# A nanobody against RaiA, swap by swap

Our target was the ribosome-associated translation inhibitor RaiA from Alphaproteobacteria: MQVRVSGKRMEIGGALPQRVRLQVQSAIEKYFDGGAHVSVVFSREGTFLRADCMVHLDSGIVLKAAGDGNDAYRAFDEALQRMEKRVRRYMRRLKGHHDRGRPPKGALS

Our starting binder was this nanobody: QVQLVESGGGLVQAGGSLRLSCAASGFEDDDYSVYWYRQAPGKEREWVAAINSDGSRIEYADSVKGRFTISRDNAKNTVYLQMNSLKPEDTAVYYCYVSYAERYWGQGTQVTVSA

Computed backbone of the complex, before any changes:
Amino acid sequence: MQVRVSGKRMEIGGALPQRVRLQVQSAIEKYFDGGAHVSVVFSREGTFLRADCMVHLDSGIVLKAAGDGNDAYRAFDEALQRMEKRVRRYMRRLKGHHDRGRPPKGALS
Amino acid sequence: QVQLVESGGGLVQAGGSLRLSCAASGFEDDDYSVYWYRQAPGKEREWVAAINSDGSRIEYADSVKGRFTISRDNAKNTVYLQMNSLKPEDTAVYYCYVSYAERYWGQGTQVTVSA
Repeated sequence: MQVRVSGKRMEIGGALPQRVRLQVQSAIEKYFDGGAHVSVVFSREGTFLRADCMVHLDSGIVLKAAGDGNDAYRAFDEALQRMEKRVRRYMRRLKGHHDRGRPPKGALS
Repeated sequence: QVQLVESGGGLVQAGGSLRLSCAASGFEDDDYSVYWYRQAPGKEREWVAAINSDGSRIEYADSVKGRFTISRDNAKNTVYLQMNSLKPEDTAVYYCYVSYAERYWGQGTQVTVSA
């Protein structure tokens, strides 16, 4: 799973980029069979930091979630928790659409 | 279509109270944080208060702490700002803001506090 971490007009330093990569892989990769690209963009929103998380599927579908907080880790934690919920909802919709009756062999759920 | 609609603004004397509402519609779930911002004439927009989705995390700007109370009713998709002990410096347009998949701003509601 490819994960890109960047800042929009702000510096991204220290351990943040690696922590983001590891946590995204741990939380999201289990739902996809290597067919997703993830970007996490940090930016300032007034006095808060914002993290925008986007998951681009090979199908062309884009899932988006965002979080805010008074530091980058808090903003990212919130964005990731919301992204995982959106991924779960997306995967349930695919399963419900494909699994009317009998699931195909090897289908992800 | 996501919409945020503020209401409850008005003219009030110093020391008085108002309750603002932010009614949210069009979201797929209630998993979003809500922020109140305000903008006084000639000033930059400033953050006032924040509440997360289940109300377990609430934060206030120092200038309003102890006077303002943020709350939410997820059954009504509405967030409230109870403003007590109002001062002339609280005069501003108050906006609700939601940072979900996209950024959403309400149209604002005017609060005017007379001396």

The site spanned strands and helices of the target. Its strands offered F48 and A66 among the charged E45, R50, K64 and D68, while its helices presented E78 and a basic patch of R82, K85, R86 and R89. I number both chains sequentially, without an antibody scheme.

Nobody measured binding here; every structure and outcome came from a predictive model.

## Trial 1: Y97Q

Let's begin in CDR3, where the binder's Y97 lay against target E45 and hydrogen-bonded to it. With Y97Q in place, predicted binding was about the same, so the starting design remained the running best.

The glutamine hydrogen-bonded to target R50, and binder D31 gained a backbone hydrogen bond to target R86. Meanwhile, binder E28 and Y100 let go of R86, and binder A101 left target K64. Those changes may have canceled out.

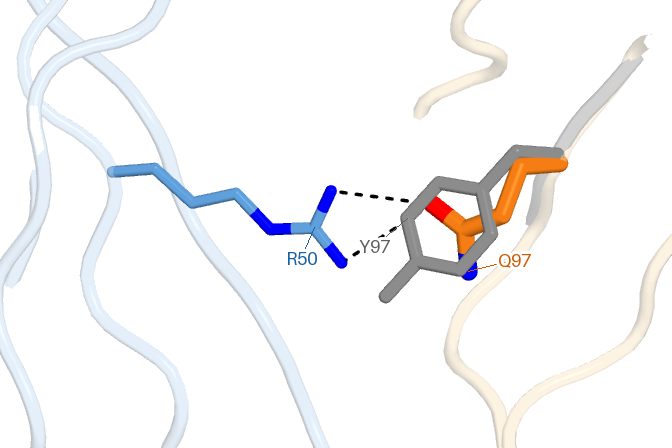
Y97Q near target R50, with the old binder laid onto the new pose, the old side chain gray, the new one orange and the target's residues blue. Throughout, dashed lines are the polar contacts of just the one model drawn; a bond that most other predictions lack is treated as absent in the text.

## Trial 2: S99Y

Nearby, binder S99 hydrogen-bonded to target R50 and D68. When S99Y was made, the expected binding was far poorer, and the serine stayed.

The model could not place this variant reliably, so I can only infer that the ring was too bulky for the space.

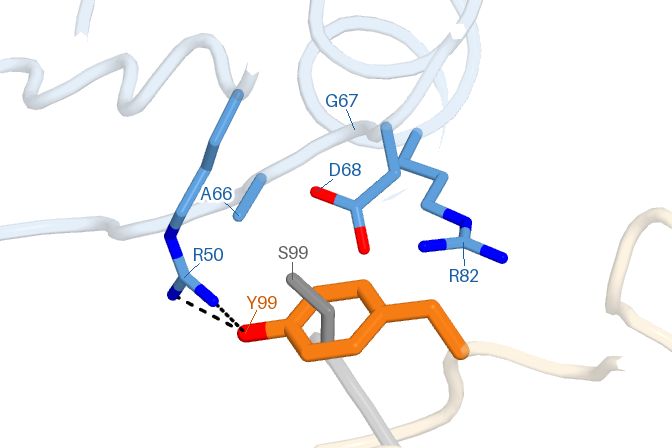
S99Y among target R50, A66, G67, D68 and R82.

## Trial 3: Y35V+S53D+R57Y+Y100H

Here four swaps came together. Binder Y35 rested on target F48 and D68, and binder S53 had no regular partner. Binder R57 formed a salt bridge with target E78, and binder Y100 hydrogen-bonded to target R86. Judged against the running best, the set conferred improved predicted binding, and all four were carried forward.

V35 still touched target F48, D53 paired with target K85, Y57 leaned on target R74, and H100 bonded backbone to backbone with target A66. Binder S33, E59 and R103 also picked up target E78, N70 and D52, respectively, although binder E28 no longer lay against target R89 and binder S99 lost target R50. An added acid beside the basic patch made chemical sense, but no single swap can take the credit from this trial.

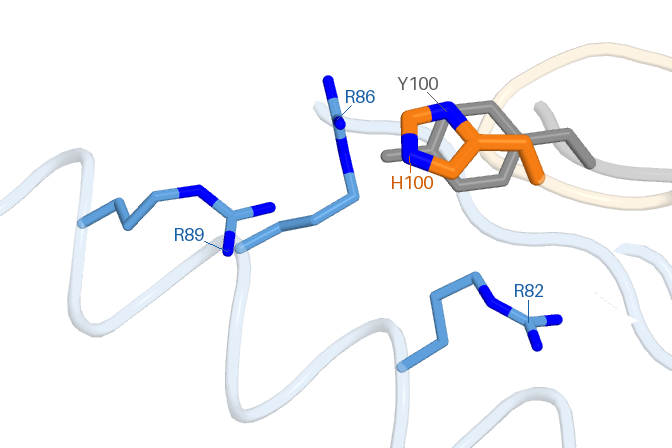
Y100H with target R82, R86 and R89.

## Trial 4: H100Y

The next swap restored tyrosine where binder H100 made its backbone bond to target A66. As a result of H100Y, much predicted affinity was lost, and histidine was retained.

No dependable complex emerged. Histidine appeared to matter in this setting, perhaps because its smaller ring let the backbones approach, although the starting design had accommodated tyrosine.

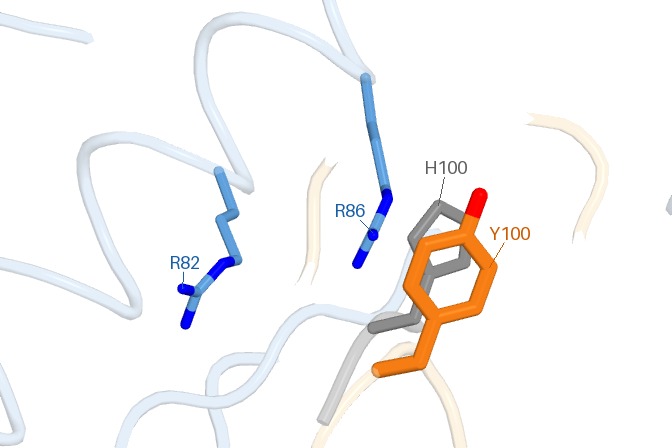
H100Y beside target R82 and R86.

## Trial 5: Y57E

Over in CDR2, the ring of binder Y57 lay against target R74. Y57E, set against the running best, was predicted to be weaker and was dropped.

The glutamate found no lasting partner, and binder R103 lost its hydrogen bond to the backbone of target G67. You might have expected a salt bridge to that target arginine, but a broad ring apparently served better than an opposite charge.

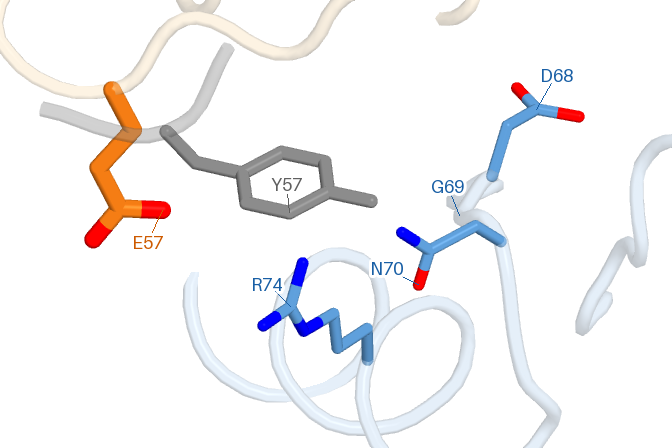
Y57E near target D68, G69, N70 and R74.

## Trial 6: S33R+Y57R+H100D+A101E

This set introduced four charges. Binder S33 hydrogen-bonded to target E78 and R82, while binder Y57 and H100 met target R74 and A66. Binder A101 only grazed target K64, A65, A66 and R86. Modelled engagement of the target waned sharply, and nothing was kept.

The variant had no convincing placement. An arginine at binder position 33 might have repelled target R82, but the effects could not be separated.

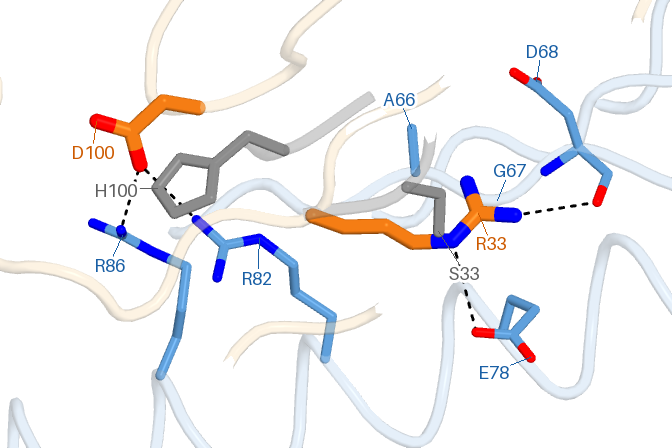
H100D and S33R with target A66, D68, E78, R82 and R86.

## Trial 7: S99A

By now, binder S99 sat against target A66 and hydrogen-bonded to target D68. With S99A in place, the nanobody was predicted to bind far better, and it became the running best.

Alanine kept the contact with target A66. Binder N52 gained packing and a hydrogen bond with target E78, which binder S33 released, and binder Y57 settled onto target G69. Recall the tyrosine tried here: together, the results suggested a tight spot where a small nonpolar group was worth more than a hydrogen bond.

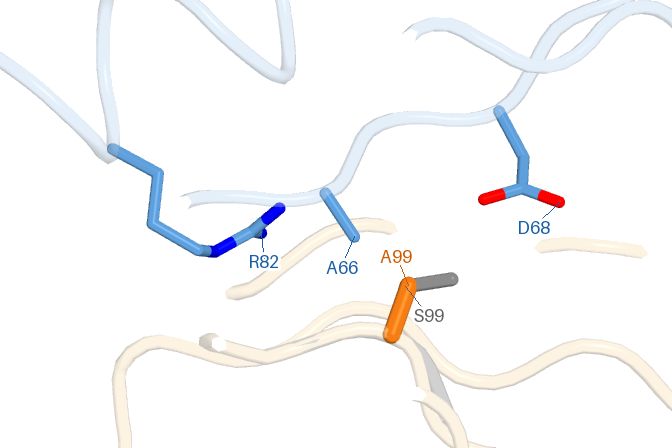
S99A with target A66, D68 and R82.

## Trial 8: E102Q

Binder E102 formed a salt bridge with target K64. Once E102Q was made, computed binding was far poorer, so the glutamate remained.

The model gave no trustworthy arrangement. Because glutamine keeps nearly the same shape, the missing charge was the likeliest cause.

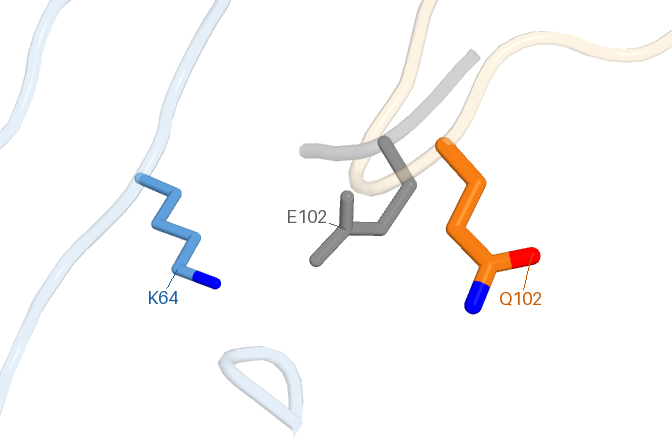
E102Q beside target K64.

## Trial 9: D53R

Next came a charge reversal at binder D53, the salt-bridge partner of target K85. Compared with the running best, D53R conferred greatly diminished predicted binding and was set aside.

Its position on the target was uncertain, but an arginine facing the basic patch plausibly turned attraction into repulsion.

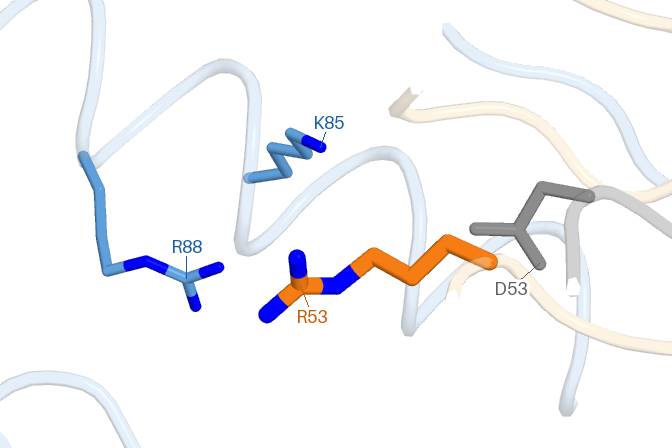
D53R near target K85 and R88.

## Trial 10: D31W

In CDR1, binder D31 formed salt bridges with target R82 and K85, and also held R82 through packing and a backbone hydrogen bond. D31W cost a great deal of predicted affinity, and the aspartate stayed.

There were no reliable new contacts to read. Presumably tryptophan removed a well-placed charge and crowded the helix as well.

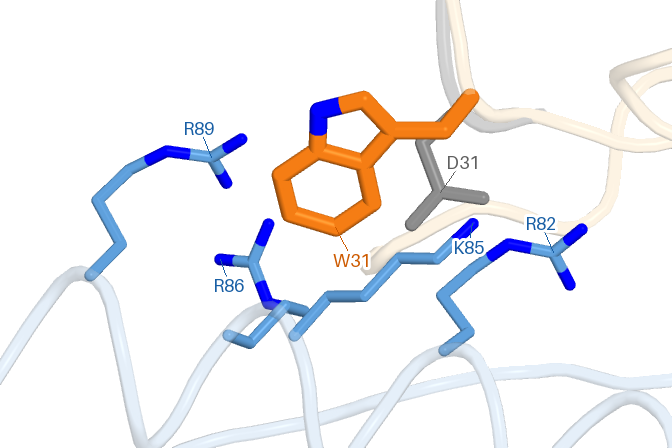
D31W, laid onto the earlier design's pose, with target R82, K85, R86 and R89.

## Trial 11: Y57H

At this stage binder Y57 lay across target G69, R74 and E78 and hydrogen-bonded to the backbone of target N70. Next to the running best, Y57H was predicted to be far weaker and went no further.

The model settled on no clear complex. Being aromatic was apparently not enough, and tyrosine's reach and hydroxyl may both have mattered.

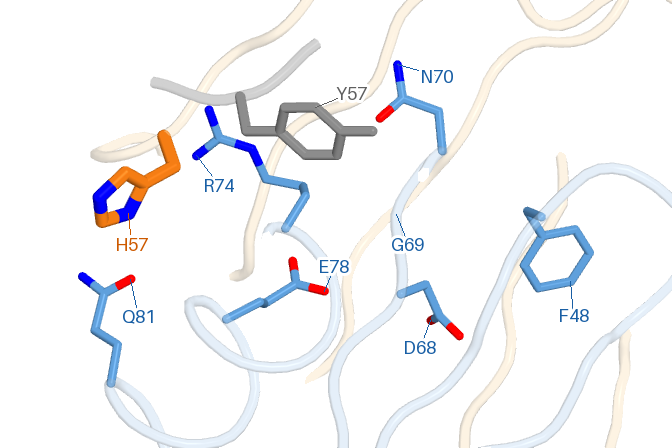
Y57H among target residues including G69, N70, R74 and E78.

## Trial 12: R103N

Binder R103 formed salt bridges with target D52 and D68 and hydrogen-bonded to the backbone of target A51 and G67. It also lay against target A66 and R50, despite sharing the latter's charge. With R103N, predicted engagement fell steeply, and arginine was kept.

The variant could not be positioned with confidence. A short, neutral asparagine probably could not span that network.

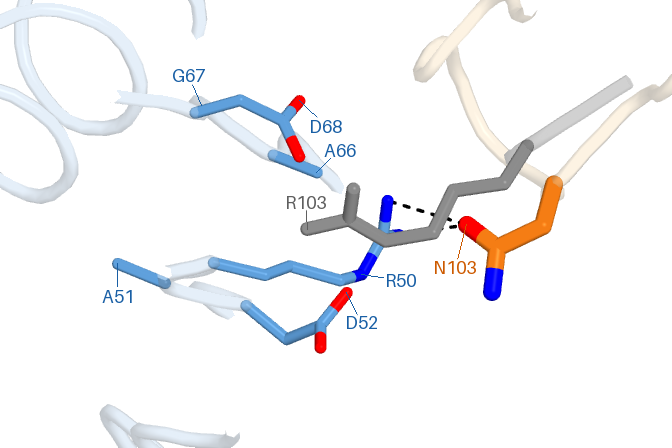
R103N with target R50, A51, D52, A66, G67 and D68.

## Trial 13: D29W+Y97K+H100E+R103E

Before these swaps, binder D29 paired with target R89, and binder Y97 now packed and hydrogen-bonded with target R50 and D68. Binder H100 held the backbone of target A66, and binder R103 bridged target D52 and D68. With all four swaps in place, the nanobody was expected to bind far worse, and the set was discarded.

No credible structure resulted. A glutamate at binder position 103, facing target acids, was one suspect among several.

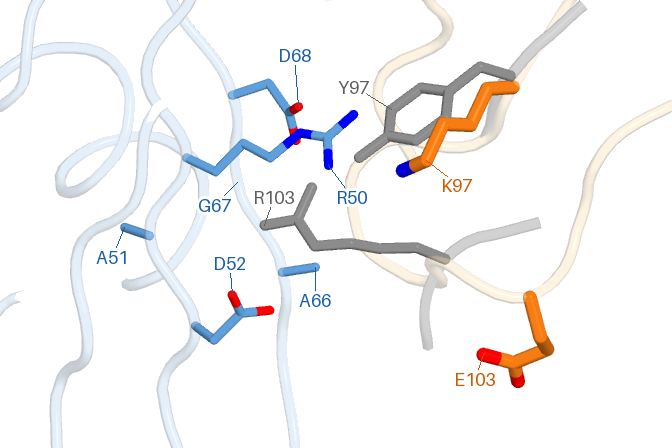
R103E and Y97K, laid onto the earlier design's pose, near target R50, D52, A66 and D68.

## Trial 14: D31F+V35Y+N52F+A99G

Here binder D31 paired with target R82 and K85, while binder V35, N52 and A99 touched target F48, E78 and A66, respectively. When these swaps were made, predicted binding was far poorer, leaving the running best unchanged.

The binding geometry was unresolved. Losing the aspartate echoed trial 10, though added rings or a more flexible CDR3 could also have contributed.

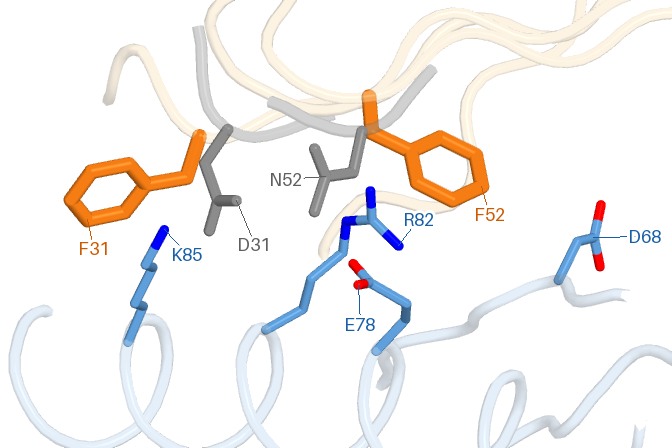
D31F and N52F with target D68, E78, R82 and K85.

## Trial 15: A101E

Binder A101 rested against target K64. Judged against the running best, A101E conferred essentially no change in predicted binding and was not adopted.

The glutamate kept that contact and reached target R86, adding packing and a salt bridge. However, binder E28 lost its own bridge to R86, so one acid may simply have replaced another.

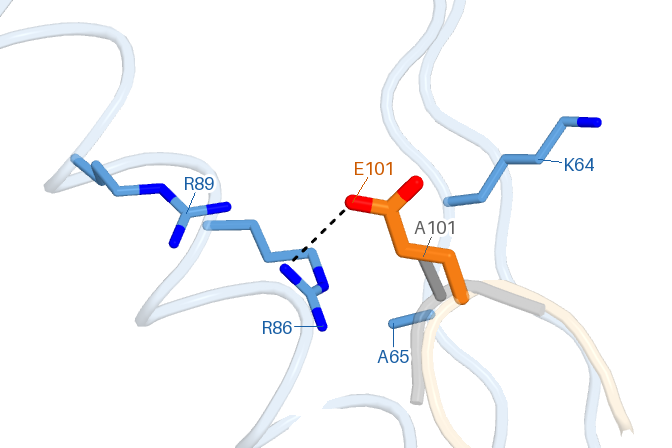
A101E near target K64, A65, R86 and R89.

## Trial 16: A50I

Back in CDR2, binder A50 touched the ring of target F48. As a result of A50I, predicted affinity was gained, and this became the running best.

Isoleucine contacted both F48 and D68 of the target, although binder E59 lost its hydrogen bond to target N70. The larger nonpolar side chain probably filled space that alanine had left open.

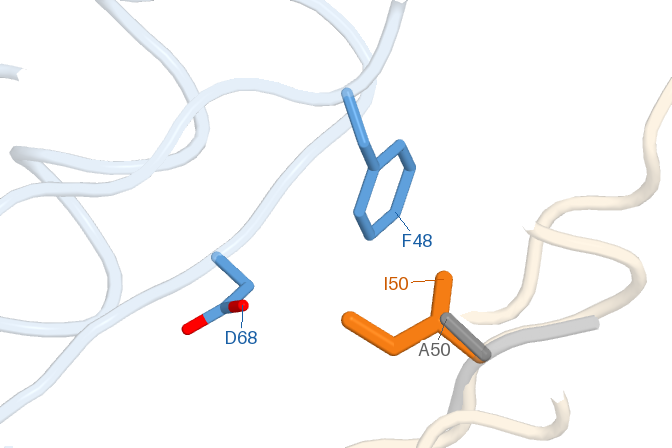
A50I beside target F48 and D68.

## Trial 17: D31G+I50L+Y97D+A99S

Going in, binder D31 held target R82 and K85, and binder I50 touched target F48 and D68. Binder Y97 met target R50 and D68, and binder A99 sat on target A66. Against the running best, the combination was computed to be far weaker and was left behind.

It yielded no dependable pose. A99S undid an earlier gain, but with other changes alongside it, we learned little about leucine itself.

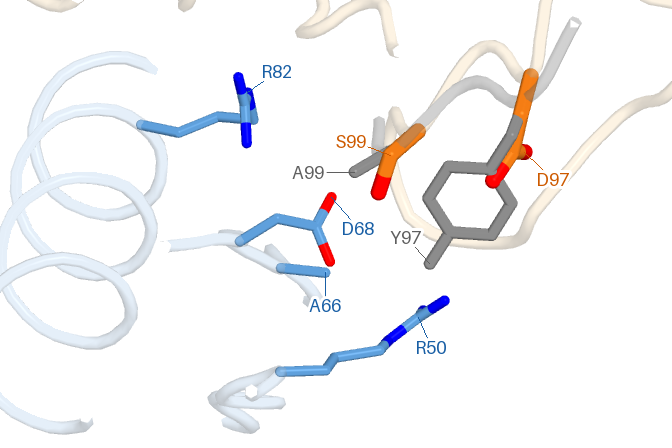
A99S and Y97D with target R50, A66, D68 and R82.

## Trial 18: R103K

This swap preserved the charge of binder R103, which linked target D52 and D68 and the backbone of target A51 and G67. Modelled engagement by the R103K variant waned greatly, and arginine stayed.

Lysine still lay against the like-charged target R50, but without the salt bridges or backbone bonds. Binder Y37 lost its hydrogen bond to R50, binder Y97 its packing there, and binder E28 its bridge to target R86. Taken with R103N, this suggested that the site needed arginine's flat guanidinium group, which donates hydrogen bonds in several directions.

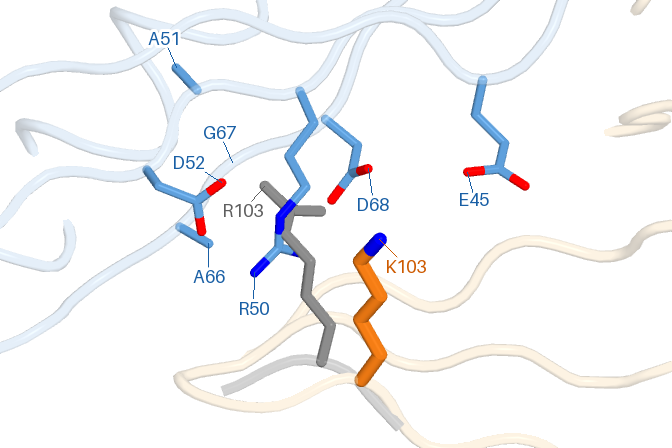
R103K among target E45, R50, A51, D52, G67 and D68.

## Trial 19: D29F

Binder D29 formed a salt bridge with target R89. With D29F in place, the nanobody was predicted to bind far worse, and the swap was not kept.

The model offered no firm placement. A ring can stack on arginine, but here that apparently could not replace the charge pair.

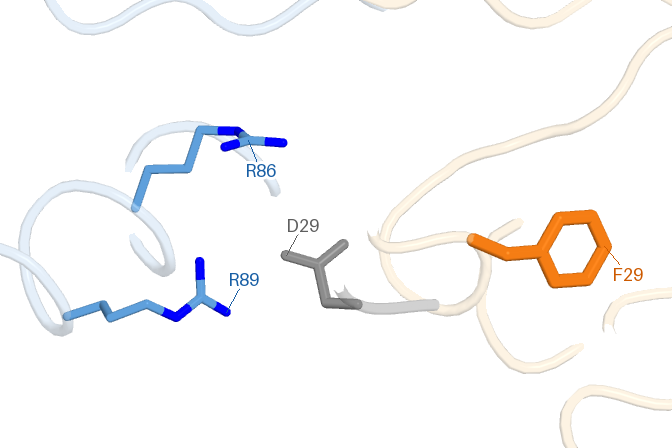
D29F, laid onto the earlier design's pose, near target R86 and R89.

## The resulting design

The overall best carried Y35V+A50I+S53D+R57Y+S99A+Y100H. It was predicted to bind far better than the start, with a confidently modelled interface.

Its sequence was: QVQLVESGGGLVQAGGSLRLSCAASGFEDDDYSVVWYRQAPGKEREWVAIINDDGSYIEYADSVKGRFTISRDNAKNTVYLQMNSLKPEDTAVYYCYVAHAERYWGQGTQVTVSA

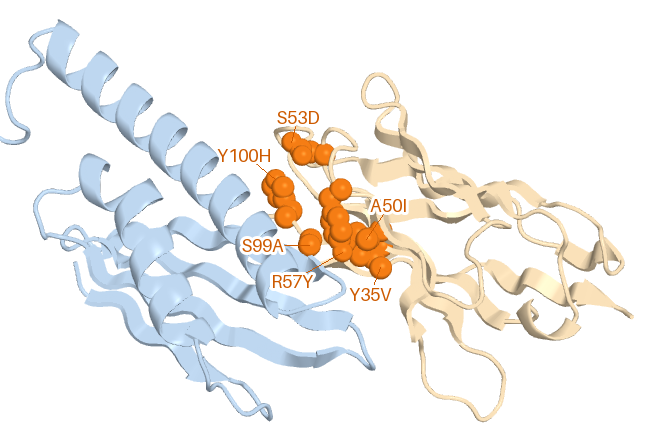
The whole final complex, with the target pale blue, the binder pale orange and side chains that differ from the start as orange spheres.

## What this target wants

So what should you take away? First, the predictions favored acids facing the target's basic residues: binder D29 at target R89, D31 at target R82 and K85, D53 at target K85, and E102 at target K64. Binder E28 already served target R86, and another acid there added nothing.

Second, they favored a close CDR3 fit along the strands. That meant arginine at binder position 103 for target D52, D68 and the nearby backbone, with a small alanine at 99 and histidine at 100 against target A66.

Third, they favored well-sized packing groups: isoleucine at binder position 50, joining binder V35 and W47 around target F48, and tyrosine at 57 across target G69, R74 and E78.

The things to avoid, by these predictions, were neutralizing or reversing the paired acids, putting bulk at binder position 99, and assuming that similar residues were interchangeable. Even E102Q and R103K carried large predicted costs.